Q: The target is pyridoxamine 5'-phosphate oxidase from Chryseolinea: MVPPSHVAFLKLPLSFWLATSSLDNIPEPIKCTGIKFDPDREVFTCFIPLRFMNVGFQHLRENPVIALVVTELHSFESYQYKGNFLSYRPCTEAEVDFQLKYMEEFSDILGSFGHSKMGLYNAYFKYRPIIALDFQVTQVFDQSPRAGTGEKVFA

The starting design is a 69-residue minibinder: MKSKFLPELGRNIYLAMGGAEAKEFLEKANGAKPKTASEVLAVVENTEGFKKASDEAKEHIRETFESLE

In silico complex, binder last:
Amino acid sequence: MVPPSHVAFLKLPLSFWLATSSLDNIPEPIKCTGIKFDPDREVFTCFIPLRFMNVGFQHLRENPVIALVVTELHSFESYQYKGNFLSYRPCTEAEVDFQLKYMEEFSDILGSFGHSKMGLYNAYFKYRPIIALDFQVTQVFDQSPRAGTGEKVFA
Amino acid sequence: MKSKFLPELGRNIYLAMGGAEAKEFLEKANGAKPKTASEVLAVVENTEGFKKASDEAKEHIRETFESLE
């Protein structure tokens, strides 16, 4: 159950990492280039360059479990959303544009810390095609760096 | 702020994989006190979480920190 306060939080320029796992619990970390959240269905849509999904799809054929971690880049307020894979499709042109705006926002934050702005394009955002991968949330954990890190979140 | 940003970005990757992986990274980062992207990557490469990762995931993780140089 996702708290209502997370809906606004999830619209911030955040860092996103997704993981799939084997049946033996060997994880595969996968960079997401953007997300959208549907609060009525409690479904995340995660944007991922297809080239990053080779091992991820091997896992998803047998294990639908997905974890998504989001982190706010000034406070490091962090949440983990666990759930089950639903489906994937190609991104629309509007979704690609959305990701490029996210890239600009994230790059500005990197620049404020003295880091290269162009590296993100070369590492992640230049690749095509990009998929939109949906998963249904079943659990939420607060992973912020503080006392009580890892506690389950209840709405 | 800058001194926390890079280790917390590293922790962020491992949180997606699991709490044990994130804890291992944080313990080693606290000992090494890395300050640059290359120094954080050296800590990352010295974790069992990284060593067990697929070659594809290792490449993506390296690209993350190399993009910050």

Where do they meet?

A: Binder helix 1 lies across a largely hydrophobic surface that includes target W17, V69, F76, F113 and H115. Helix 5 runs from target E28 and F52 toward Y124. All structures and outcomes here are computed rather than measured, so real binding may differ.

Q: What does L6K do in binder helix 1?

A: It is predicted to destabilize the complex severely. Leucine rests against target H115, whereas the lysine design cannot be placed reliably. A charge probably suits this packed spot poorly.

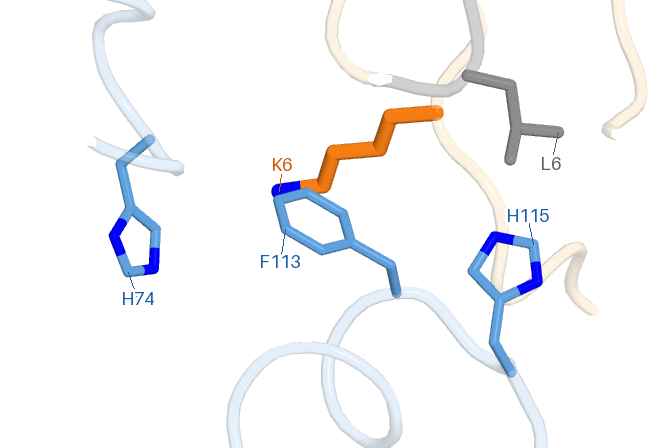
L6K is overlaid on the parent's pose near target H74, F113 and H115, with the old side chain gray, the new one orange and target residues blue. Each close-up shows one of several predicted models, with close polar atoms joined by dashes; the description keeps to bonds found in a majority of the models.

Q: And E8R, on the same helix?

A: Predicted binding is essentially unchanged. Glutamate touches target F76 and P145, and arginine keeps only F76. Reversing the charge appears to offer nothing.

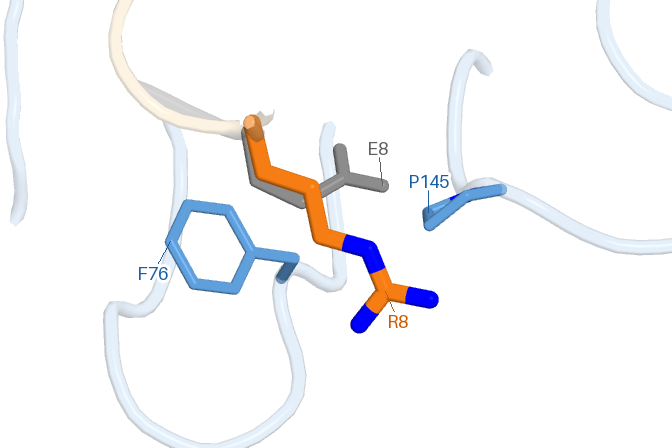
E8R is shown beside target F76 and P145.

Q: What about E8L with S67G in helix 5?

A: The predicted effect is neutral. Leucine also keeps target F76 and loses P145, while glycine only grazes target G119, where serine sits snugly.

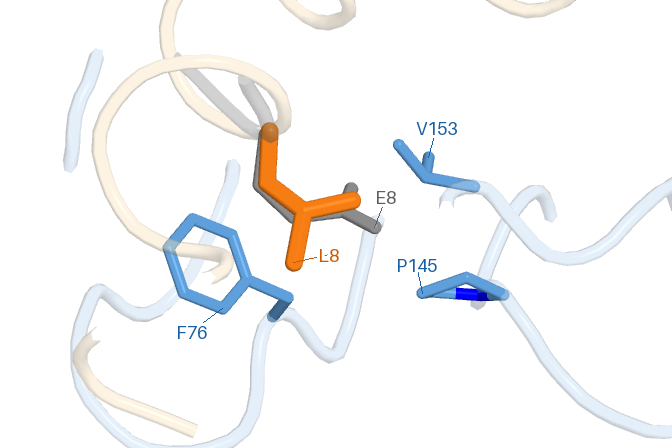
E8L appears with target F76, P145 and V153.

Q: How does E8Q fare?

A: It is expected to help, and this design becomes the parent sequence, the base for subsequent mutations. Glutamine likewise retains only target F76, and binder H60 gains target W17. An uncharged polar side chain may fit best, though the contacts resemble those of the leucine design.

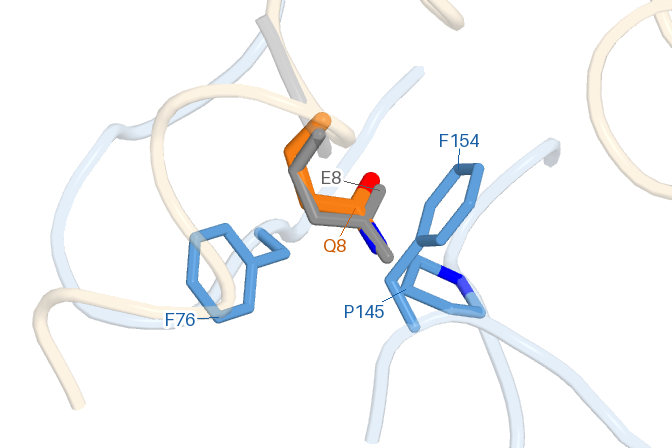
E8Q is drawn with target F76, P145 and F154.

Q: What happens with L26F in helix 2?

A: Predicted binding stays about level. Leucine leans on target F154, while the bulkier phenylalanine finds no lasting partner, suggesting that this contact is dispensable.

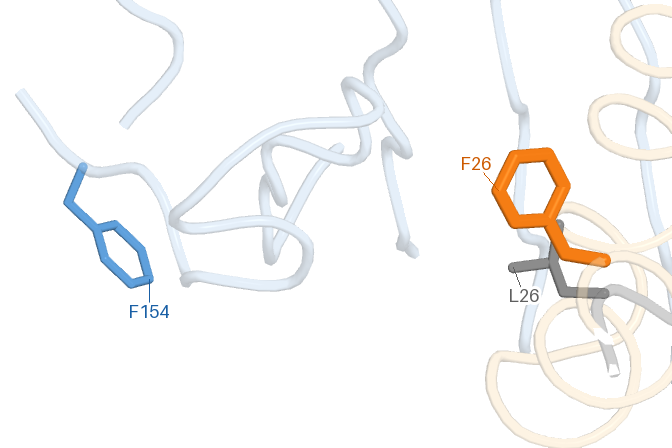
L26F is shown with target F154.

Q: And F5Y with R11S, both in helix 1?

A: Together they are predicted to weaken binding greatly, leaving no dependable placement. In the parent sequence, F5 nestles among target L73, L110, F113 and H115, and R11 hydrogen-bonds to the target's Q143 backbone. Burying a hydroxyl or losing arginine's reach could each be costly, but their effects cannot be separated.

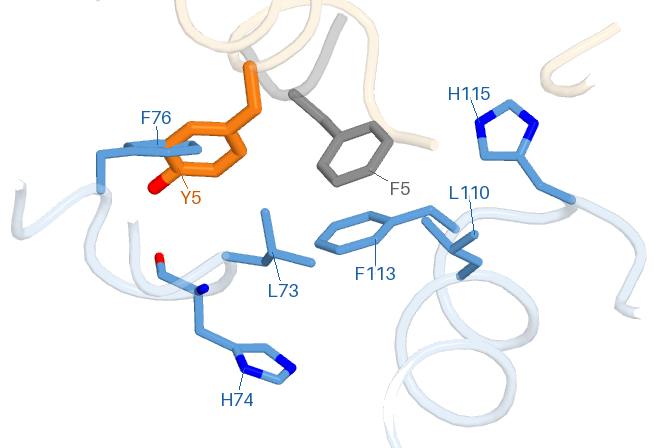
F5Y is overlaid on the parent's pose among target L73, L110, F113 and H115.

Q: What does N12M do in that helix?

A: It is predicted to stabilize the complex and joins the parent sequence. Asparagine hydrogen-bonds to target T71, whereas methionine spreads over target S15, F16, W17, V69, V70 and T71. The binder shifts, bringing its L9 against target W17. A flexible hydrophobic chain plausibly covers these strands better than a short amide.

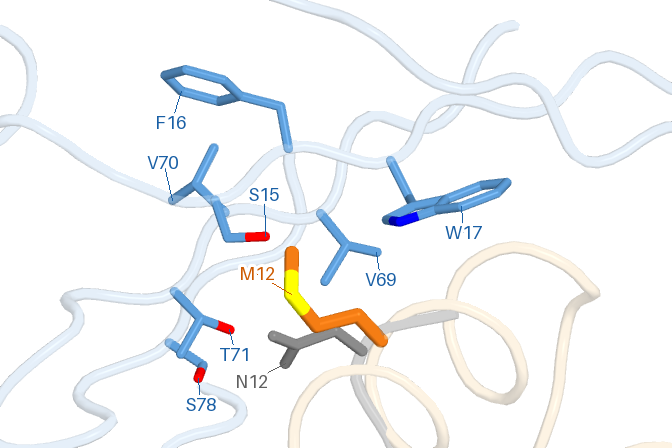
N12M appears with target S15, F16, W17, V69, V70 and T71.

Q: How about S3V, near the start of helix 1?

A: The predicted effect is strongly negative. Neither residue contacts the target steadily, but nearby packing rearranges: binder F5 trades target L73 for F76 and F113, and binder L9 loses target W17. Valine may be poorer than serine at starting the helix.

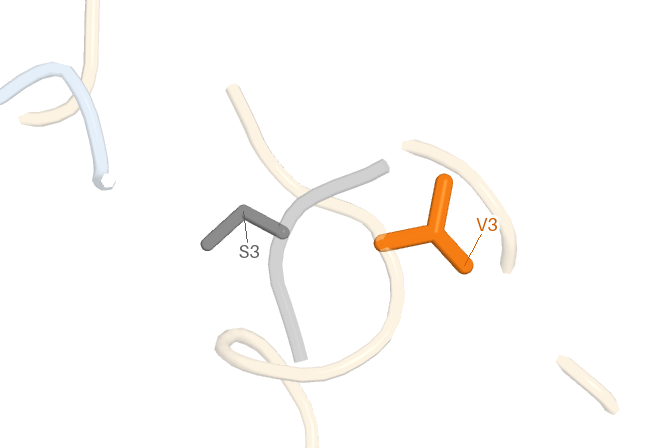
S3V is shown with the old binder overlaid on the new pose.

Q: And E56T with H60M in helix 5?

A: Predicted binding is sharply reduced. Glutamate only brushes target N54, while threonine meets target F52. Methionine keeps histidine's contacts with target K31 and F52 and adds W17 and I30. Helix 1 contacts are reshuffled, including loss of binder M12's hold on target S15. Extra local packing is evidently no guarantee, and neither mutation can be blamed alone.

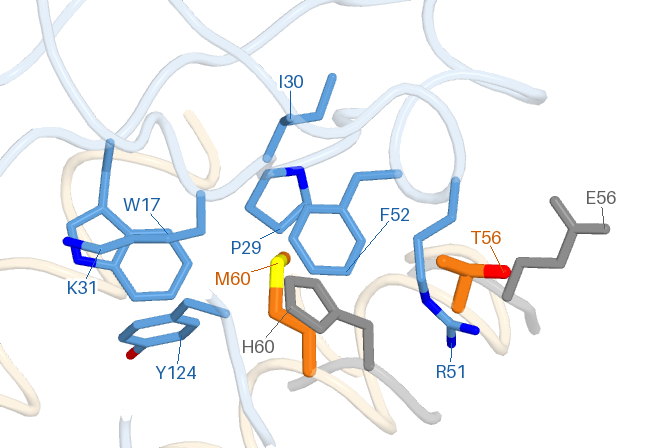
H60M and E56T are drawn with target W17, I30, K31 and F52.

Q: What about M1Q at the N-terminus with G19S in helix 2?

A: The pair is predicted to strengthen binding greatly, and both enter the parent sequence. Glutamine touches target F113 as methionine does, and position 19 has no stable target contact either way. Binder K2 gains a hydrogen bond to the target's G114 backbone, and binder F5 and I13 gain target F113 and P29, respectively, although binder M12 loses some packing. The benefit may be indirect and cannot be assigned to either mutation.

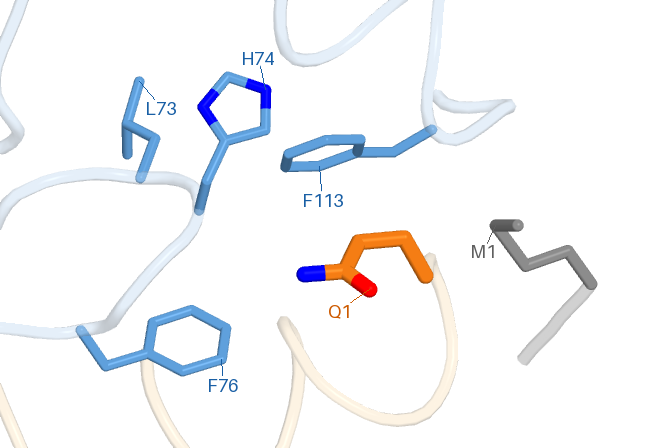
M1Q is shown near target L73, H74, F76 and F113, with the old binder overlaid on the new pose.

Q: How does Y14L in helix 1 fare?

A: It is expected to hurt. Neither side chain engages the target consistently, yet binder E56 loses hydrogen bonds to the backbone of target N54 and V55. Tyrosine may support the binder's own fold.

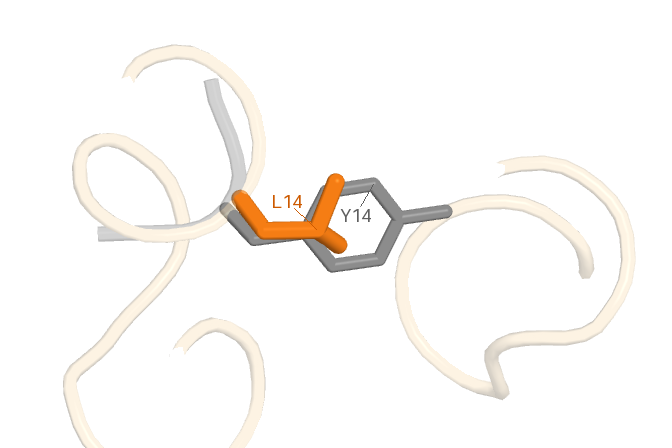
Y14L is shown with no target residue close enough to draw.

Q: And L26E in helix 2?

A: Predicted binding is reduced. Both side chains touch target F154, but binder K2 loses its bond to target G114. Since phenylalanine is tolerated here in an earlier parent sequence, the trouble may be a charge in nonpolar surroundings.

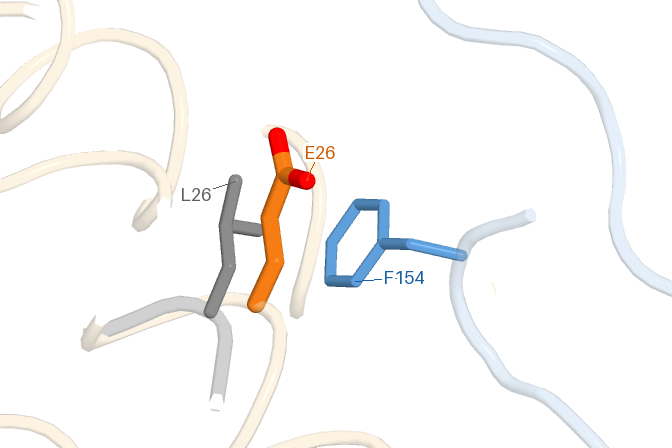
L26E appears beside target F154.

Q: What does K52L in helix 4 do alongside H60S?

A: The combination is predicted to destabilize the complex substantially. Leucine settles against target I26, which lysine hardly reaches. Serine keeps target F52 but gives up histidine's packing with target W17, I30 and K31 and its hydrogen bond to that K31's backbone. That loss is a plausible cause, though this pair cannot establish it.

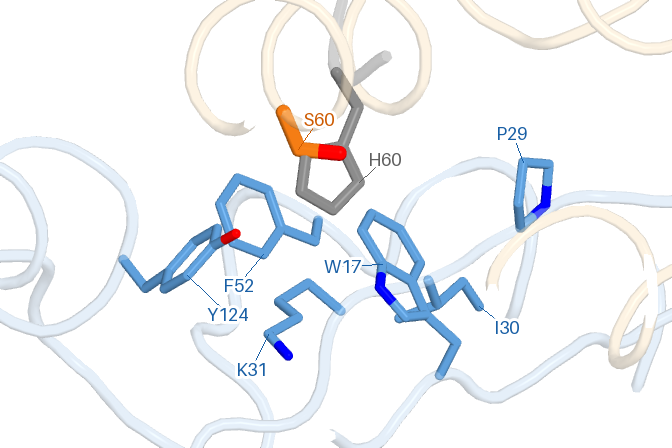
H60S is drawn with target W17, I30, K31 and F52.

Q: And A57R with T64V in helix 5?

A: They are expected to hurt badly. Alanine sits against target P29, its backbone hydrogen-bonded to target E28. Arginine replaces that bond with a salt bridge and reaches target F52. Valine still touches target Y124 but lacks threonine's hydrogen bond to it. Crowding at 57 or the missing hydroxyl at 64 could outweigh the new charge pair.

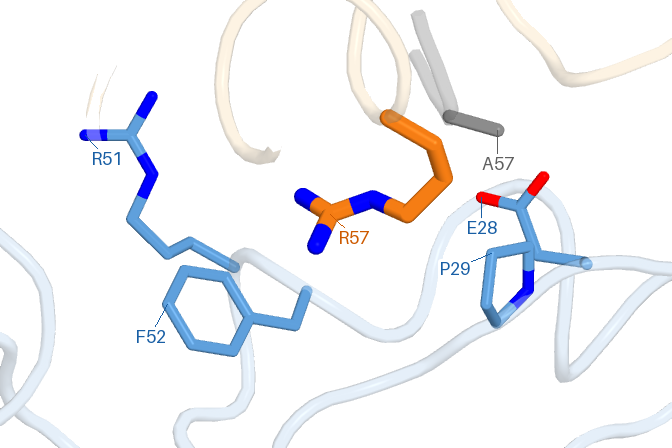
A57R appears among target E28, P29, R51 and F52.

Q: What about E48K in helix 4?

A: Its predicted effect is strongly negative. Neither residue has a steady target partner, although binder E56 and A57 lose hydrogen bonds to target V55 and E28, respectively. The contacts don't readily explain so large a drop.

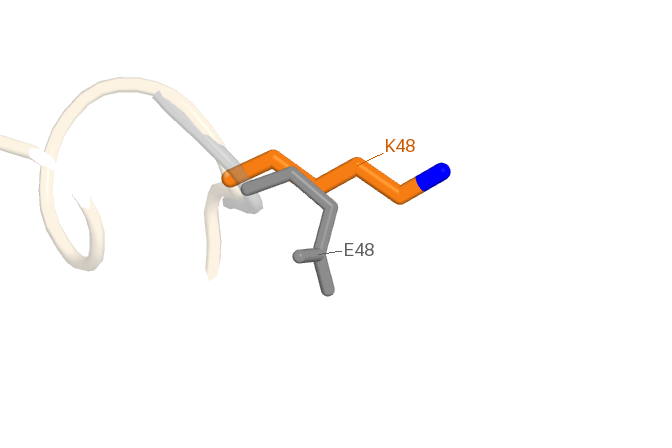
E48K is shown with no target residue in drawing range.

Q: How does H60S fare alone?

A: It is predicted to weaken binding greatly. Serine merely skims target W17 and F52, losing histidine's broad packing and its bond to the target's K31 backbone. This mutation therefore suffices for a large loss without K52L, probably because serine is too short to fill the space.

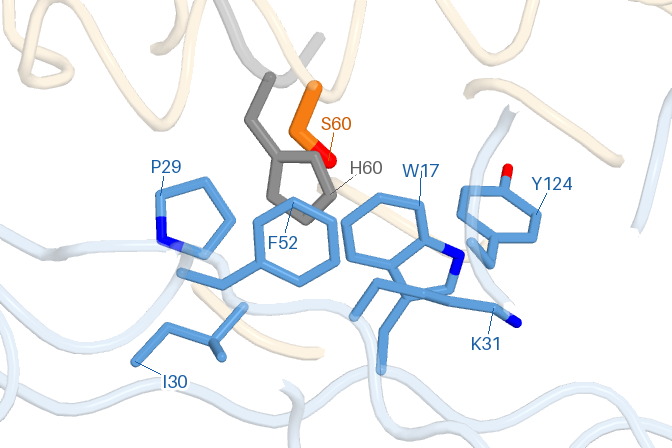
H60S is shown among target W17, I30, K31 and F52.

Q: And N30M in helix 2?

A: Predicted binding is much reduced. Asparagine touches target V153, while methionine holds no steady contact. The binder shifts, and its Q1 and L9 lose target F113 and W17, respectively, suggesting that the longer chain disturbs how it sits.

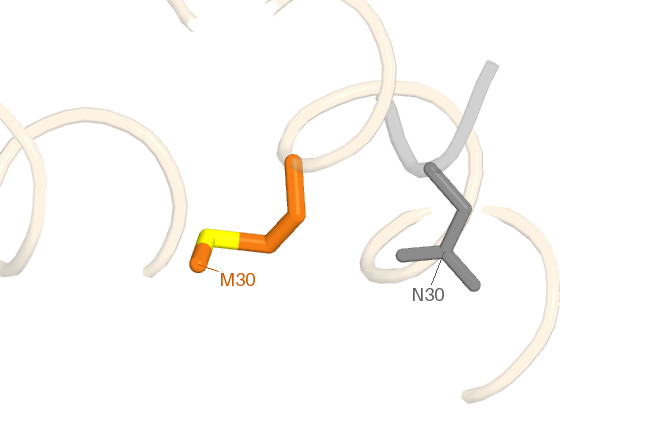
N30M is shown with the old binder overlaid on the new pose.

Q: Which design comes out best overall?

A: The one carrying M1Q, E8Q, N12M and G19S, with a confidently modelled interface and predicted binding greatly improved over the start: QKSKFLPQLGRMIYLAMGSAEAKEFLEKANGAKPKTASEVLAVVENTEGFKKASDEAKEHIRETFESLE

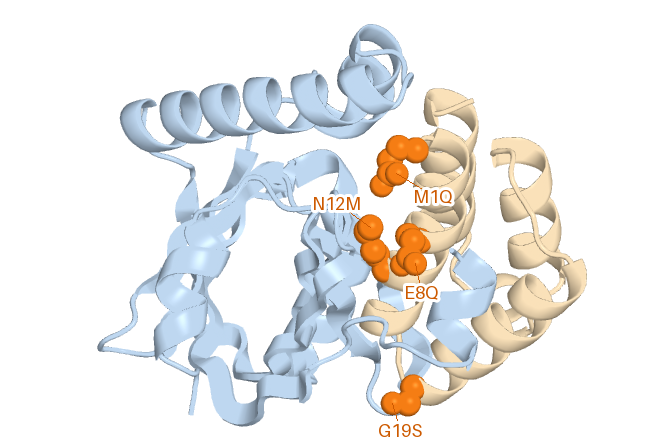
The final complex shows the target in pale blue and the binder in pale orange, with mutated side chains as orange spheres.

Q: What does this target want from a binder?

A: The predictions favor a hydrophobic face on helix 1, with binder F5 and L6 at the patch formed by target L110, F113 and H115, and binder L9, M12, I13 and A16 over the strands bearing target W17, V69 and T71. Beside target F76, glutamine does best of the residues tried at binder position 8. Binder Q1 and S19 are favored as a pair.

On helix 5, they favor side chains that both pack and hydrogen-bond: H60 at target K31 and F52, and probably T64 at target Y124, with a small residue likely preferable at 57. They disfavor lysine at binder position 6, glutamate at 26, methionine at 30 and serine at 60. Binder S3, Y14 and E48 are also worth keeping, since the replacements tried reduce predicted binding even though these positions lack steady target contacts.